A surface built from helices keeps most of its backbone hydrogen bonds to itself, so a binder must recognize it largely through side chains. The site considered here, on a type II toxin-antitoxin system HigB family toxin from Sphaerotilaceae, mixes basic, small polar and hydrophobic side chains at close quarters. The problem is to cover the nonpolar ones without burying a charge unpaired.

The target sequence is: MNVVSQTRLRLFWTTHPTAKGSLANWYRTVSHARWTCFADVRKTYNSADLVGNFVVFNIGDYFRVVVDIAYATRHVYIKHVFTHPEYERWNP

The binder is an antibody Fv, which starts as: VH: QVQLVQSGAEVKKPGSSVKVSCKASGYTFTRYVINWVRQAPGQGLEWMGWIQAYDGSPYYNPKFKGRVTITADKSTSTAYMELSSLRSEDTAVYYCARGKDYTPLSYWGQGTTVTVSS VL: DIVMTQSPDSLAVSLGERATINCRSSQSLDEDDDTKFLEWYQQKPGQPPKLLIYKASTRASGVPDRFSGSGSGTDFTLTISSLQAEDVAVYYCFHEGVLIDTFGGGTKVEIK

Here is the predicted structure of the unmutated complex.
Amino acid sequence: MNVVSQTRLRLFWTTHPTAKGSLANWYRTVSHARWTCFADVRKTYNSADLVGNFVVFNIGDYFRVVVDIAYATRHVYIKHVFTHPEYERWNP
Amino acid sequence: QVQLVQSGAEVKKPGSSVKVSCKASGYTFTRYVINWVRQAPGQGLEWMGWIQAYDGSPYYNPKFKGRVTITADKSTSTAYMELSSLRSEDTAVYYCARGKDYTPLSYWGQGTTVTVSS
Amino acid sequence: DIVMTQSPDSLAVSLGERATINCRSSQSLDEDDDTKFLEWYQQKPGQPPKLLIYKASTRASGVPDRFSGSGSGTDFTLTISSLQAEDVAVYYCFHEGVLIDTFGGGTKVEIK
């Protein structure tokens, strides 16, 4: 998949350095993935959720990545990177 | 004060391995990434990889493909870089560095000279 | 993967004159955000590198005002407005990627 807005990952780990390893690994995995539907996403990340039009990934115990996936164009758009408390306050 | 203190100079034969240590002090070791950077004599800087001290997750520059192993020991606040199958081209000064805010390489160790010769 | 290309390889400048160092990335560093992950490092002989500029244009703490960074897209510049004797060093640009971090090849600055 083509992951867009990679700057959101770098900005997040500048203030949350403990997130760098897990977010970098997520980016690598998604960049090599060939997802055509949400079922394919779940084969890679079985805890991934659909929340409205967004896909939400659990990254380690404490972090969440919220994306919009355009399957036809193979794009993954990073919308938010959250700590767990930030995600719980977020309403799409 | 943030300090990164590296192990002493080493002389190695081709085909052997070297393991450089980087002992951190003055901060919570598990909160930050440690980078490794090398510099061959008269050459530029080369990024080798980093390690997330919290969970021990490393990432490597593909240029070193399978020859570099980066580890961290939380109990001693020490990061390690091991380079295997040494060649004369691996003769360099090896640095560890820690980030701050927007910068991955704000605090530097003093460097460790590794000489690979027959 | 992003390649960082510096020019010139070496530069001789008279004391008190302006030195200009260029760095070009193989891809635009502009994104949805204004933040540019582009840094400049100074290295004197026998010393580890020292951070000068981050976010393309922000001086690190304790860095003299004569150092400035600018640029966007693929083209970035480090300027020393009035070269001092202590500024003789090699200067590197650097980009933090998500996976791969990359240095430029370096620019040696000397007194003419």

The structures and the changes in binding described here are computational predictions, with no measurement to confirm them. Numbering is sequential along each chain. Binder residues are marked VH or VL, and unmarked residues belong to the target. Each design is made from the current lead, initially the starting Fv.

The VH Arg31Lys/VL Phe37Pro change seems to hurt predicted binding. VL Phe37, in CDR-L1, lies against Arg10, Leu11 and Thr14 of the target, whereas proline reaches only Arg10. CDR-H2 also loses its packing against Thr18. Either basic residue at VH 31 merely grazes Pro17 and Thr18, so the missing ring is the likelier cause.

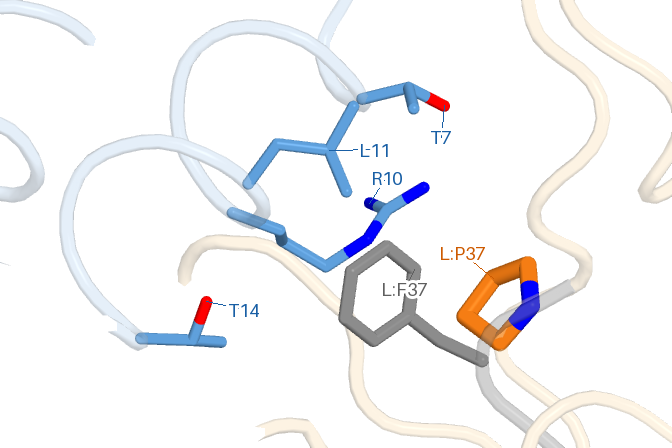
VL Phe37Pro is shown with the old side chain in gray, the new one in orange, and target Thr7, Arg10, Leu11 and Thr14 in blue. Throughout, dashed lines are the polar contacts of just the one model drawn; only those that persist from model to model count as bonds in the text.

Judged against the current lead, the VL Gly97Asn/VL Asp101Leu design has a far looser predicted hold on the target. Both original CDR-L3 residues make only glancing contact, VL Gly97 with Arg10 and Trp13, and VL Asp101 with Lys20. The mutant cannot be placed reliably on the target. Such light contacts do not explain the loss, though the loop's shape may depend on these residues.

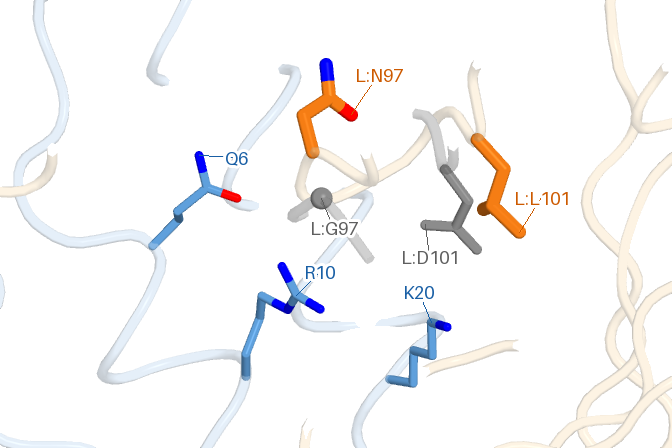
VL Gly97Asn/VL Asp101Leu is shown with target Gln6, Arg10 and Lys20.

Carrying VL Asp33Glu/VL Ile100Glu, the Fv is predicted to be a stronger binder, and it becomes the current lead. In CDR-L1, VL Asp33 rests against Thr7 and Leu11. Glutamate, longer by one methylene, keeps Thr7 and exchanges Leu11 for a salt bridge with Arg8, a more suitable partner for a carboxylate. This plausibly explains the gain, although VL 100, which has no lasting contact in either form, could contribute indirectly.

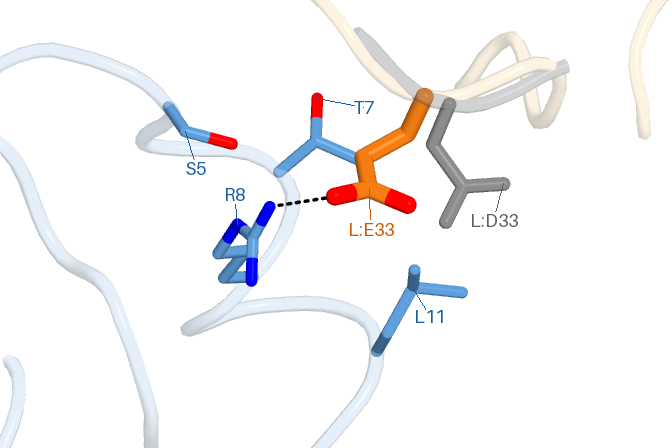
VL Asp33Glu is shown with target Ser5, Thr7, Arg8 and Leu11.

The VH Tyr102Gly/VL Asp32Ser change appears to hurt modelled binding badly. Glycine removes the CDR-H3 ring that covers Thr14. Serine keeps the hydrogen bond from VL 32 to Ser5 but gives up a negative charge beside a basic helix. VL Glu31 and VL Phe37 also lose contacts, suggesting a disturbance that spreads beyond the mutated residues.

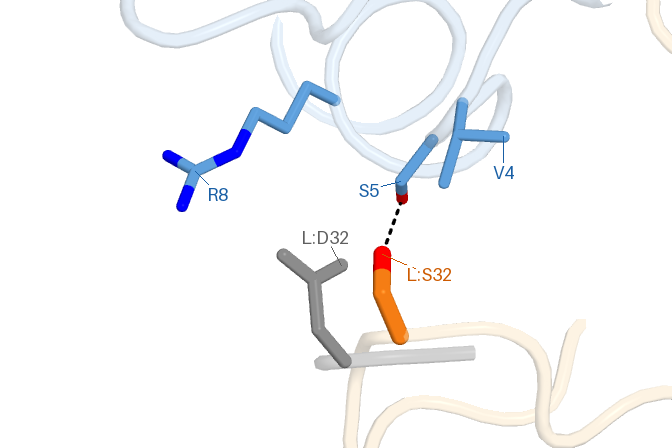
VL Asp32Ser is shown with target Val4, Ser5 and Arg8.

Compared with the current lead, VH Gln52His/VL Phe37Gln has a much looser computed grip. In the lead, VH Gln52 of CDR-H2 sits against Thr18 and Gly21, while VL Phe37 spans Thr7, Arg10, Leu11 and Thr14. No dependable complex emerges for the mutant. A rigid imidazole may fit poorly near Gly21, and a flexible amide may be a poor replacement for a broad nonpolar face.

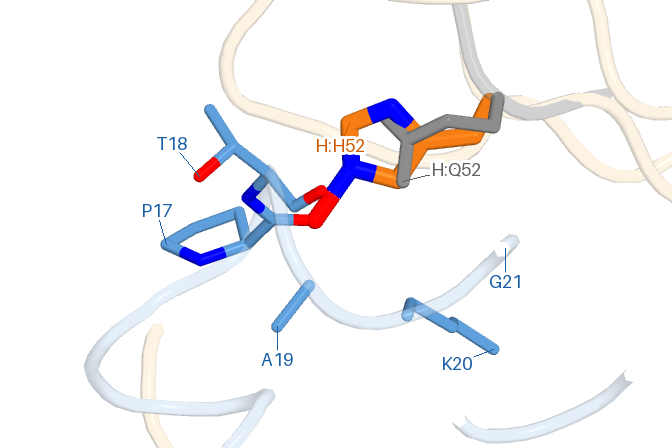
VH Gln52His is shown with the target stretch from Pro17 to Gly21.

With VH Tyr54Ile/VL Glu31Lys, the Fv is expected to be a far weaker binder than the current lead. VL Glu31 hydrogen-bonds to the backbone of Gln6 and Thr7 and to the Thr7 hydroxyl, and it pairs with Arg10. The first turn of a helix generally welcomes negative charge, so lysine is probably repelled. The mutant's binding mode is uncertain, and removing the VH Tyr54 ring from Thr18 may add to the cost.

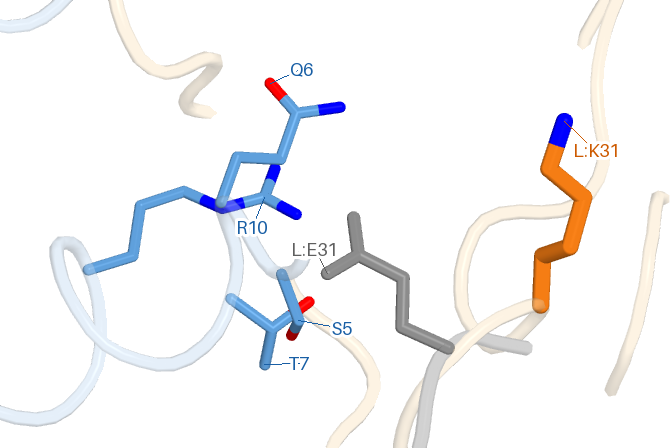
VL Glu31Lys is shown with target Ser5, Gln6, Thr7 and Arg10.

The VH Asp101Lys/VL Thr35Val change seems to help predicted binding, and both mutations pass into the current lead. VH Asp101 only brushes Thr14, whereas lysine lies against Thr15, and neighboring VH Tyr102 gains a backbone hydrogen bond to Thr14. At VL 35, valine keeps the contact with Leu11 while replacing a hydroxyl with a methyl, a closer chemical match for leucine. Either mutation, or both, may be responsible.

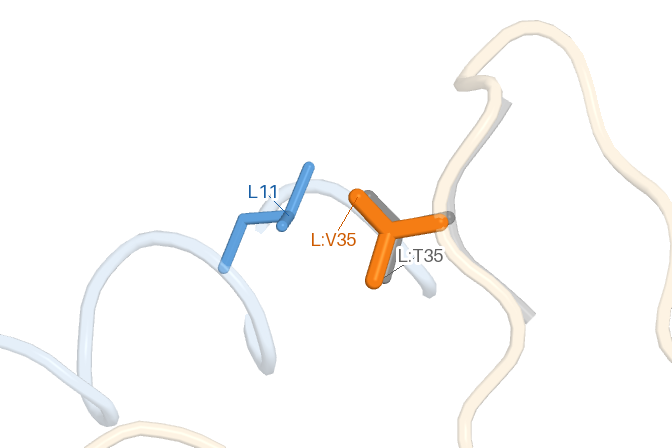
VL Thr35Val is shown with target Leu11.

Set against this lead, the VH Arg31Ser/VL Phe37Leu design has a far looser modelled hold. Leucine retains Arg10 but loses Thr7 and Leu11, and the backbone hydrogen bond from VH Tyr102 to Thr14 disappears. VH 31 stays at the margin, near Pro17 and Thr18. Hydrophobicity alone thus seems insufficient at VL 37, although the serine's share is unknown.

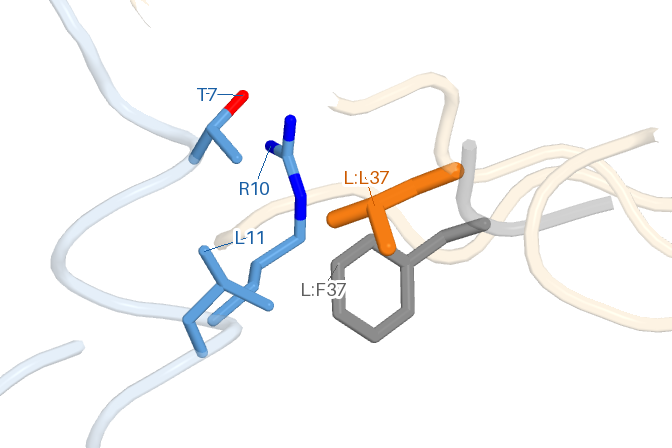
VL Phe37Leu is shown with target Thr7, Arg10 and Leu11.

Carrying VH Val33Gln/VH Ser57Ala, the Fv is predicted to bind more weakly than the current lead. Glutamine preserves valine's packing against Lys20 and adds a hydrogen bond to the Pro17 backbone, while alanine loses serine's faint contact with Gly21. VH Tyr59 gains hydrogen bonds too, but VH Gln52 no longer packs against Gly21, nor VL Val98 against Arg10. The new bonds may not repay the lost packing and the cost of stripping water from polar groups.

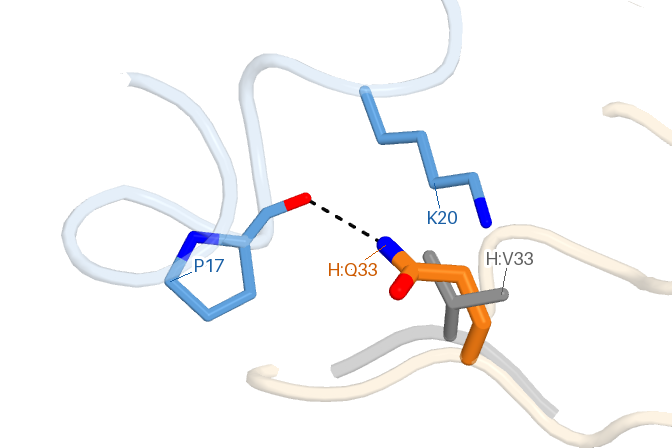
VH Val33Gln is shown with target Pro17 and Lys20.

The VH Tyr32Ile/VH Tyr102Arg change seems to do severe harm to computed binding. The CDR-H1 tyrosine lies against Pro17, which isoleucine fails to engage. Arginine at VH 102 still meets Thr14, but the backbone hydrogen bond is gone and VH Lys101 leaves Thr15. Flat rings probably suit these compact target residues, though the two losses cannot be separated.

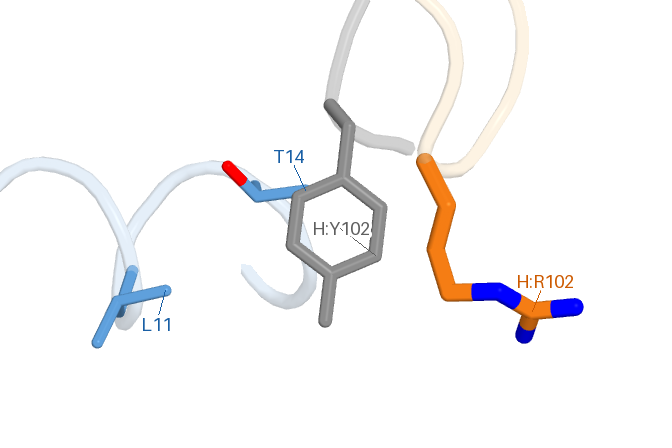
VH Tyr102Arg is shown with target Leu11 and Thr14.

Relative to the current lead, VH Gln52Leu/VL Phe37Leu is predicted to hold the target far more loosely. In this lead, VH Gln52 hydrogen-bonds to the backbone of Thr18, Lys20 and Gly21, and leucine would put similar bulk there with no polar group. The ring over Thr7, Arg10 and Leu11 is also removed again. Both explanations are tentative, since the mutant has no trustworthy bound structure.

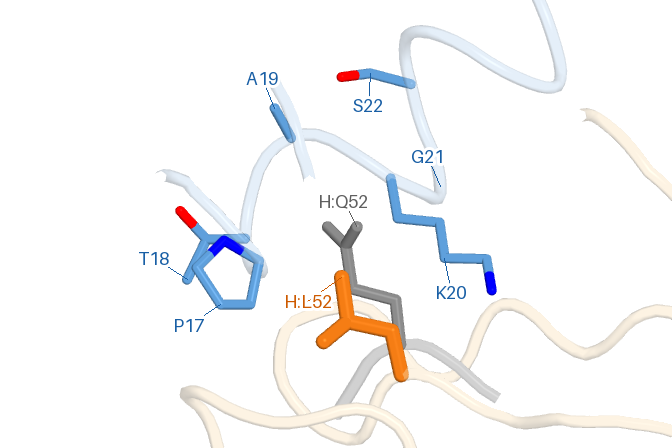
VH Gln52Leu is shown with the target stretch from Pro17 to Ser22.

With VH Trp50Leu/VH Gln52Trp, the Fv is expected to be a much weaker binder than the current lead. VH Trp50 covers Lys20, Gly21 and Ala24, where small residues let a ring approach the helix, and leucine keeps only Lys20. The new tryptophan reaches Thr18 and Tyr62 but lacks glutamine's hydrogen bonds. VH Tyr32, VH Val33 and VH Tyr54 all lose their packing, as though the relocated bulk shifts the domain.

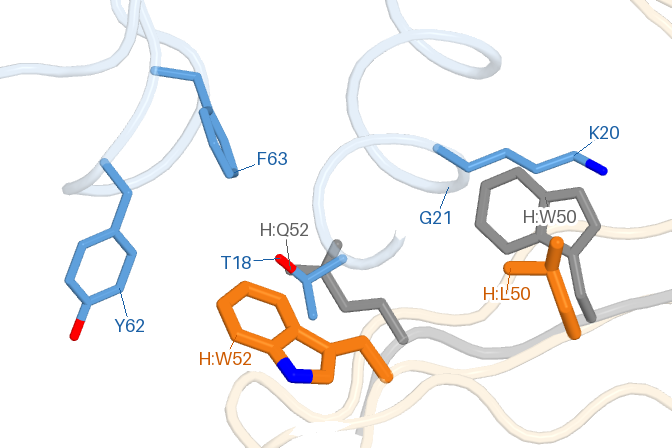
VH Trp50Leu/VH Gln52Trp is shown with target Thr18, Lys20, Gly21, Tyr62 and Phe63, the old binder being laid onto the new pose.

The VL Glu96Leu/VL Leu99Asn change appears to hurt predicted binding greatly. VL Glu96 hydrogen-bonds to Trp13 and forms a salt bridge with Lys20, while VL Leu99 nestles against Ala24, Tyr27 and Arg28. The mutant gives no reliable complex, but each mutation looks mismatched: one puts hydrocarbon in place of a paired charge, and the other puts an amide on a largely nonpolar patch.

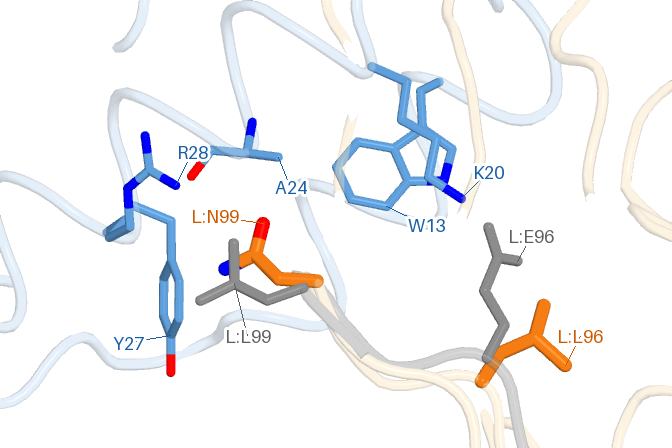
VL Glu96Leu/VL Leu99Asn is laid onto the earlier design's pose, beside target Trp13, Lys20, Ala24, Tyr27 and Arg28.

Judged against the current lead, VH Gln52Ala/VL Glu31Asp has a firmer predicted hold, and it takes over as lead. Aspartate keeps the hydrogen bonds to the backbone and hydroxyl of Thr7 with a shorter, less flexible side chain. Alanine surrenders glutamine's hydrogen bonds and scarcely reaches Gly21, against which VH Ser57 now settles. Those bonds appear dispensable, and a small residue may allow a closer fit than histidine, leucine or tryptophan does. Neither mutation is tested alone.

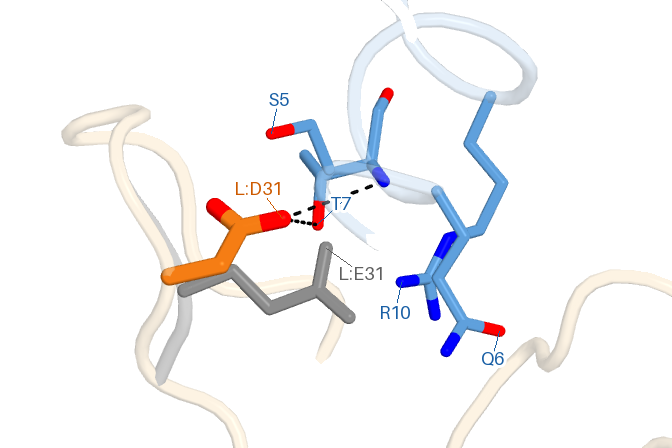
VL Glu31Asp is shown with target Ser5, Gln6, Thr7 and Arg10.

Carrying VH Arg31Lys/VH Ser106Ala, the Fv is predicted to bind about as well as the current lead, which stays in place. Arginine's packing against Thr18 dwindles to a light touch with lysine, and VH Tyr59 leaves Arg28. VH 106 has no lasting contact either way. This tolerance supports the inference that proline caused the loss in VH Arg31Lys/VL Phe37Pro.

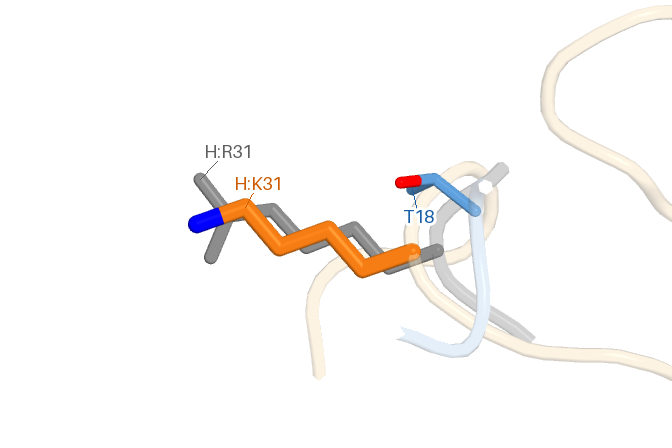
VH Arg31Lys is shown with target Thr18.

The best design overall carries VH Gln52Ala/Asp101Lys and VL Glu31Asp/Asp33Glu/Thr35Val/Ile100Glu. It is predicted to bind far better than the starting Fv, and its interface is modelled with confidence.

Its sequence is: VH: QVQLVQSGAEVKKPGSSVKVSCKASGYTFTRYVINWVRQAPGQGLEWMGWIAAYDGSPYYNPKFKGRVTITADKSTSTAYMELSSLRSEDTAVYYCARGKKYTPLSYWGQGTTVTVSS VL: DIVMTQSPDSLAVSLGERATINCRSSQSLDDDEDVKFLEWYQQKPGQPPKLLIYKASTRASGVPDRFSGSGSGTDFTLTISSLQAEDVAVYYCFHEGVLEDTFGGGTKVEIK

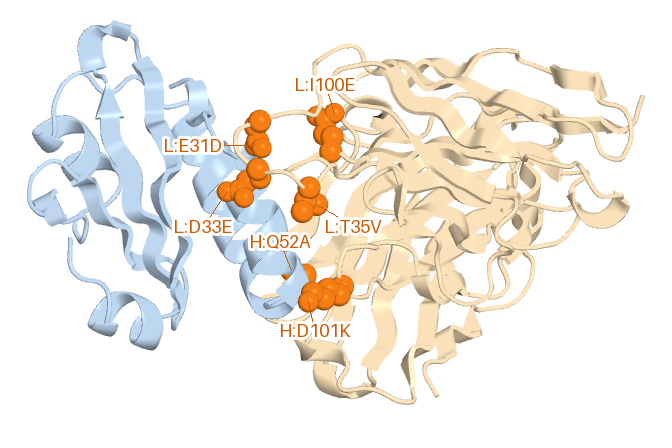
The whole final complex is shown with the target in pale blue, the binder in pale orange, and side chains that differ from the start as orange spheres.

The predictions favor a binder that meets this target's polar and basic groups with well-placed carboxylates: VL Asp31 at Thr7, VL Asp32 and VL Glu33 at Arg8, and VL Glu96 at Trp13 and Lys20. They favor aromatic rings across the helical surface, with VL Phe37 over Thr7, Arg10 and Leu11, VH Tyr102 on Thr14, VH Tyr32 on Pro17 and VH Trp50 over Gly21. Aliphatic packing completes the fit, from VL Val35 on Leu11, VH Val33 on Lys20, VL Val98 and VL Leu99 around Tyr27, and the long side chain of VH Lys101 on Thr15. A small residue suits VH 52.

Because the mutations come in pairs, these individual preferences remain inferences. Taken together, the predictions argue against removing the rings, reversing the charge at VL 31, crowding VH 52 or disturbing the pattern of polar and nonpolar residues in CDR-L3. They also give no reason to seek extra hydrogen bonds at the expense of existing packing.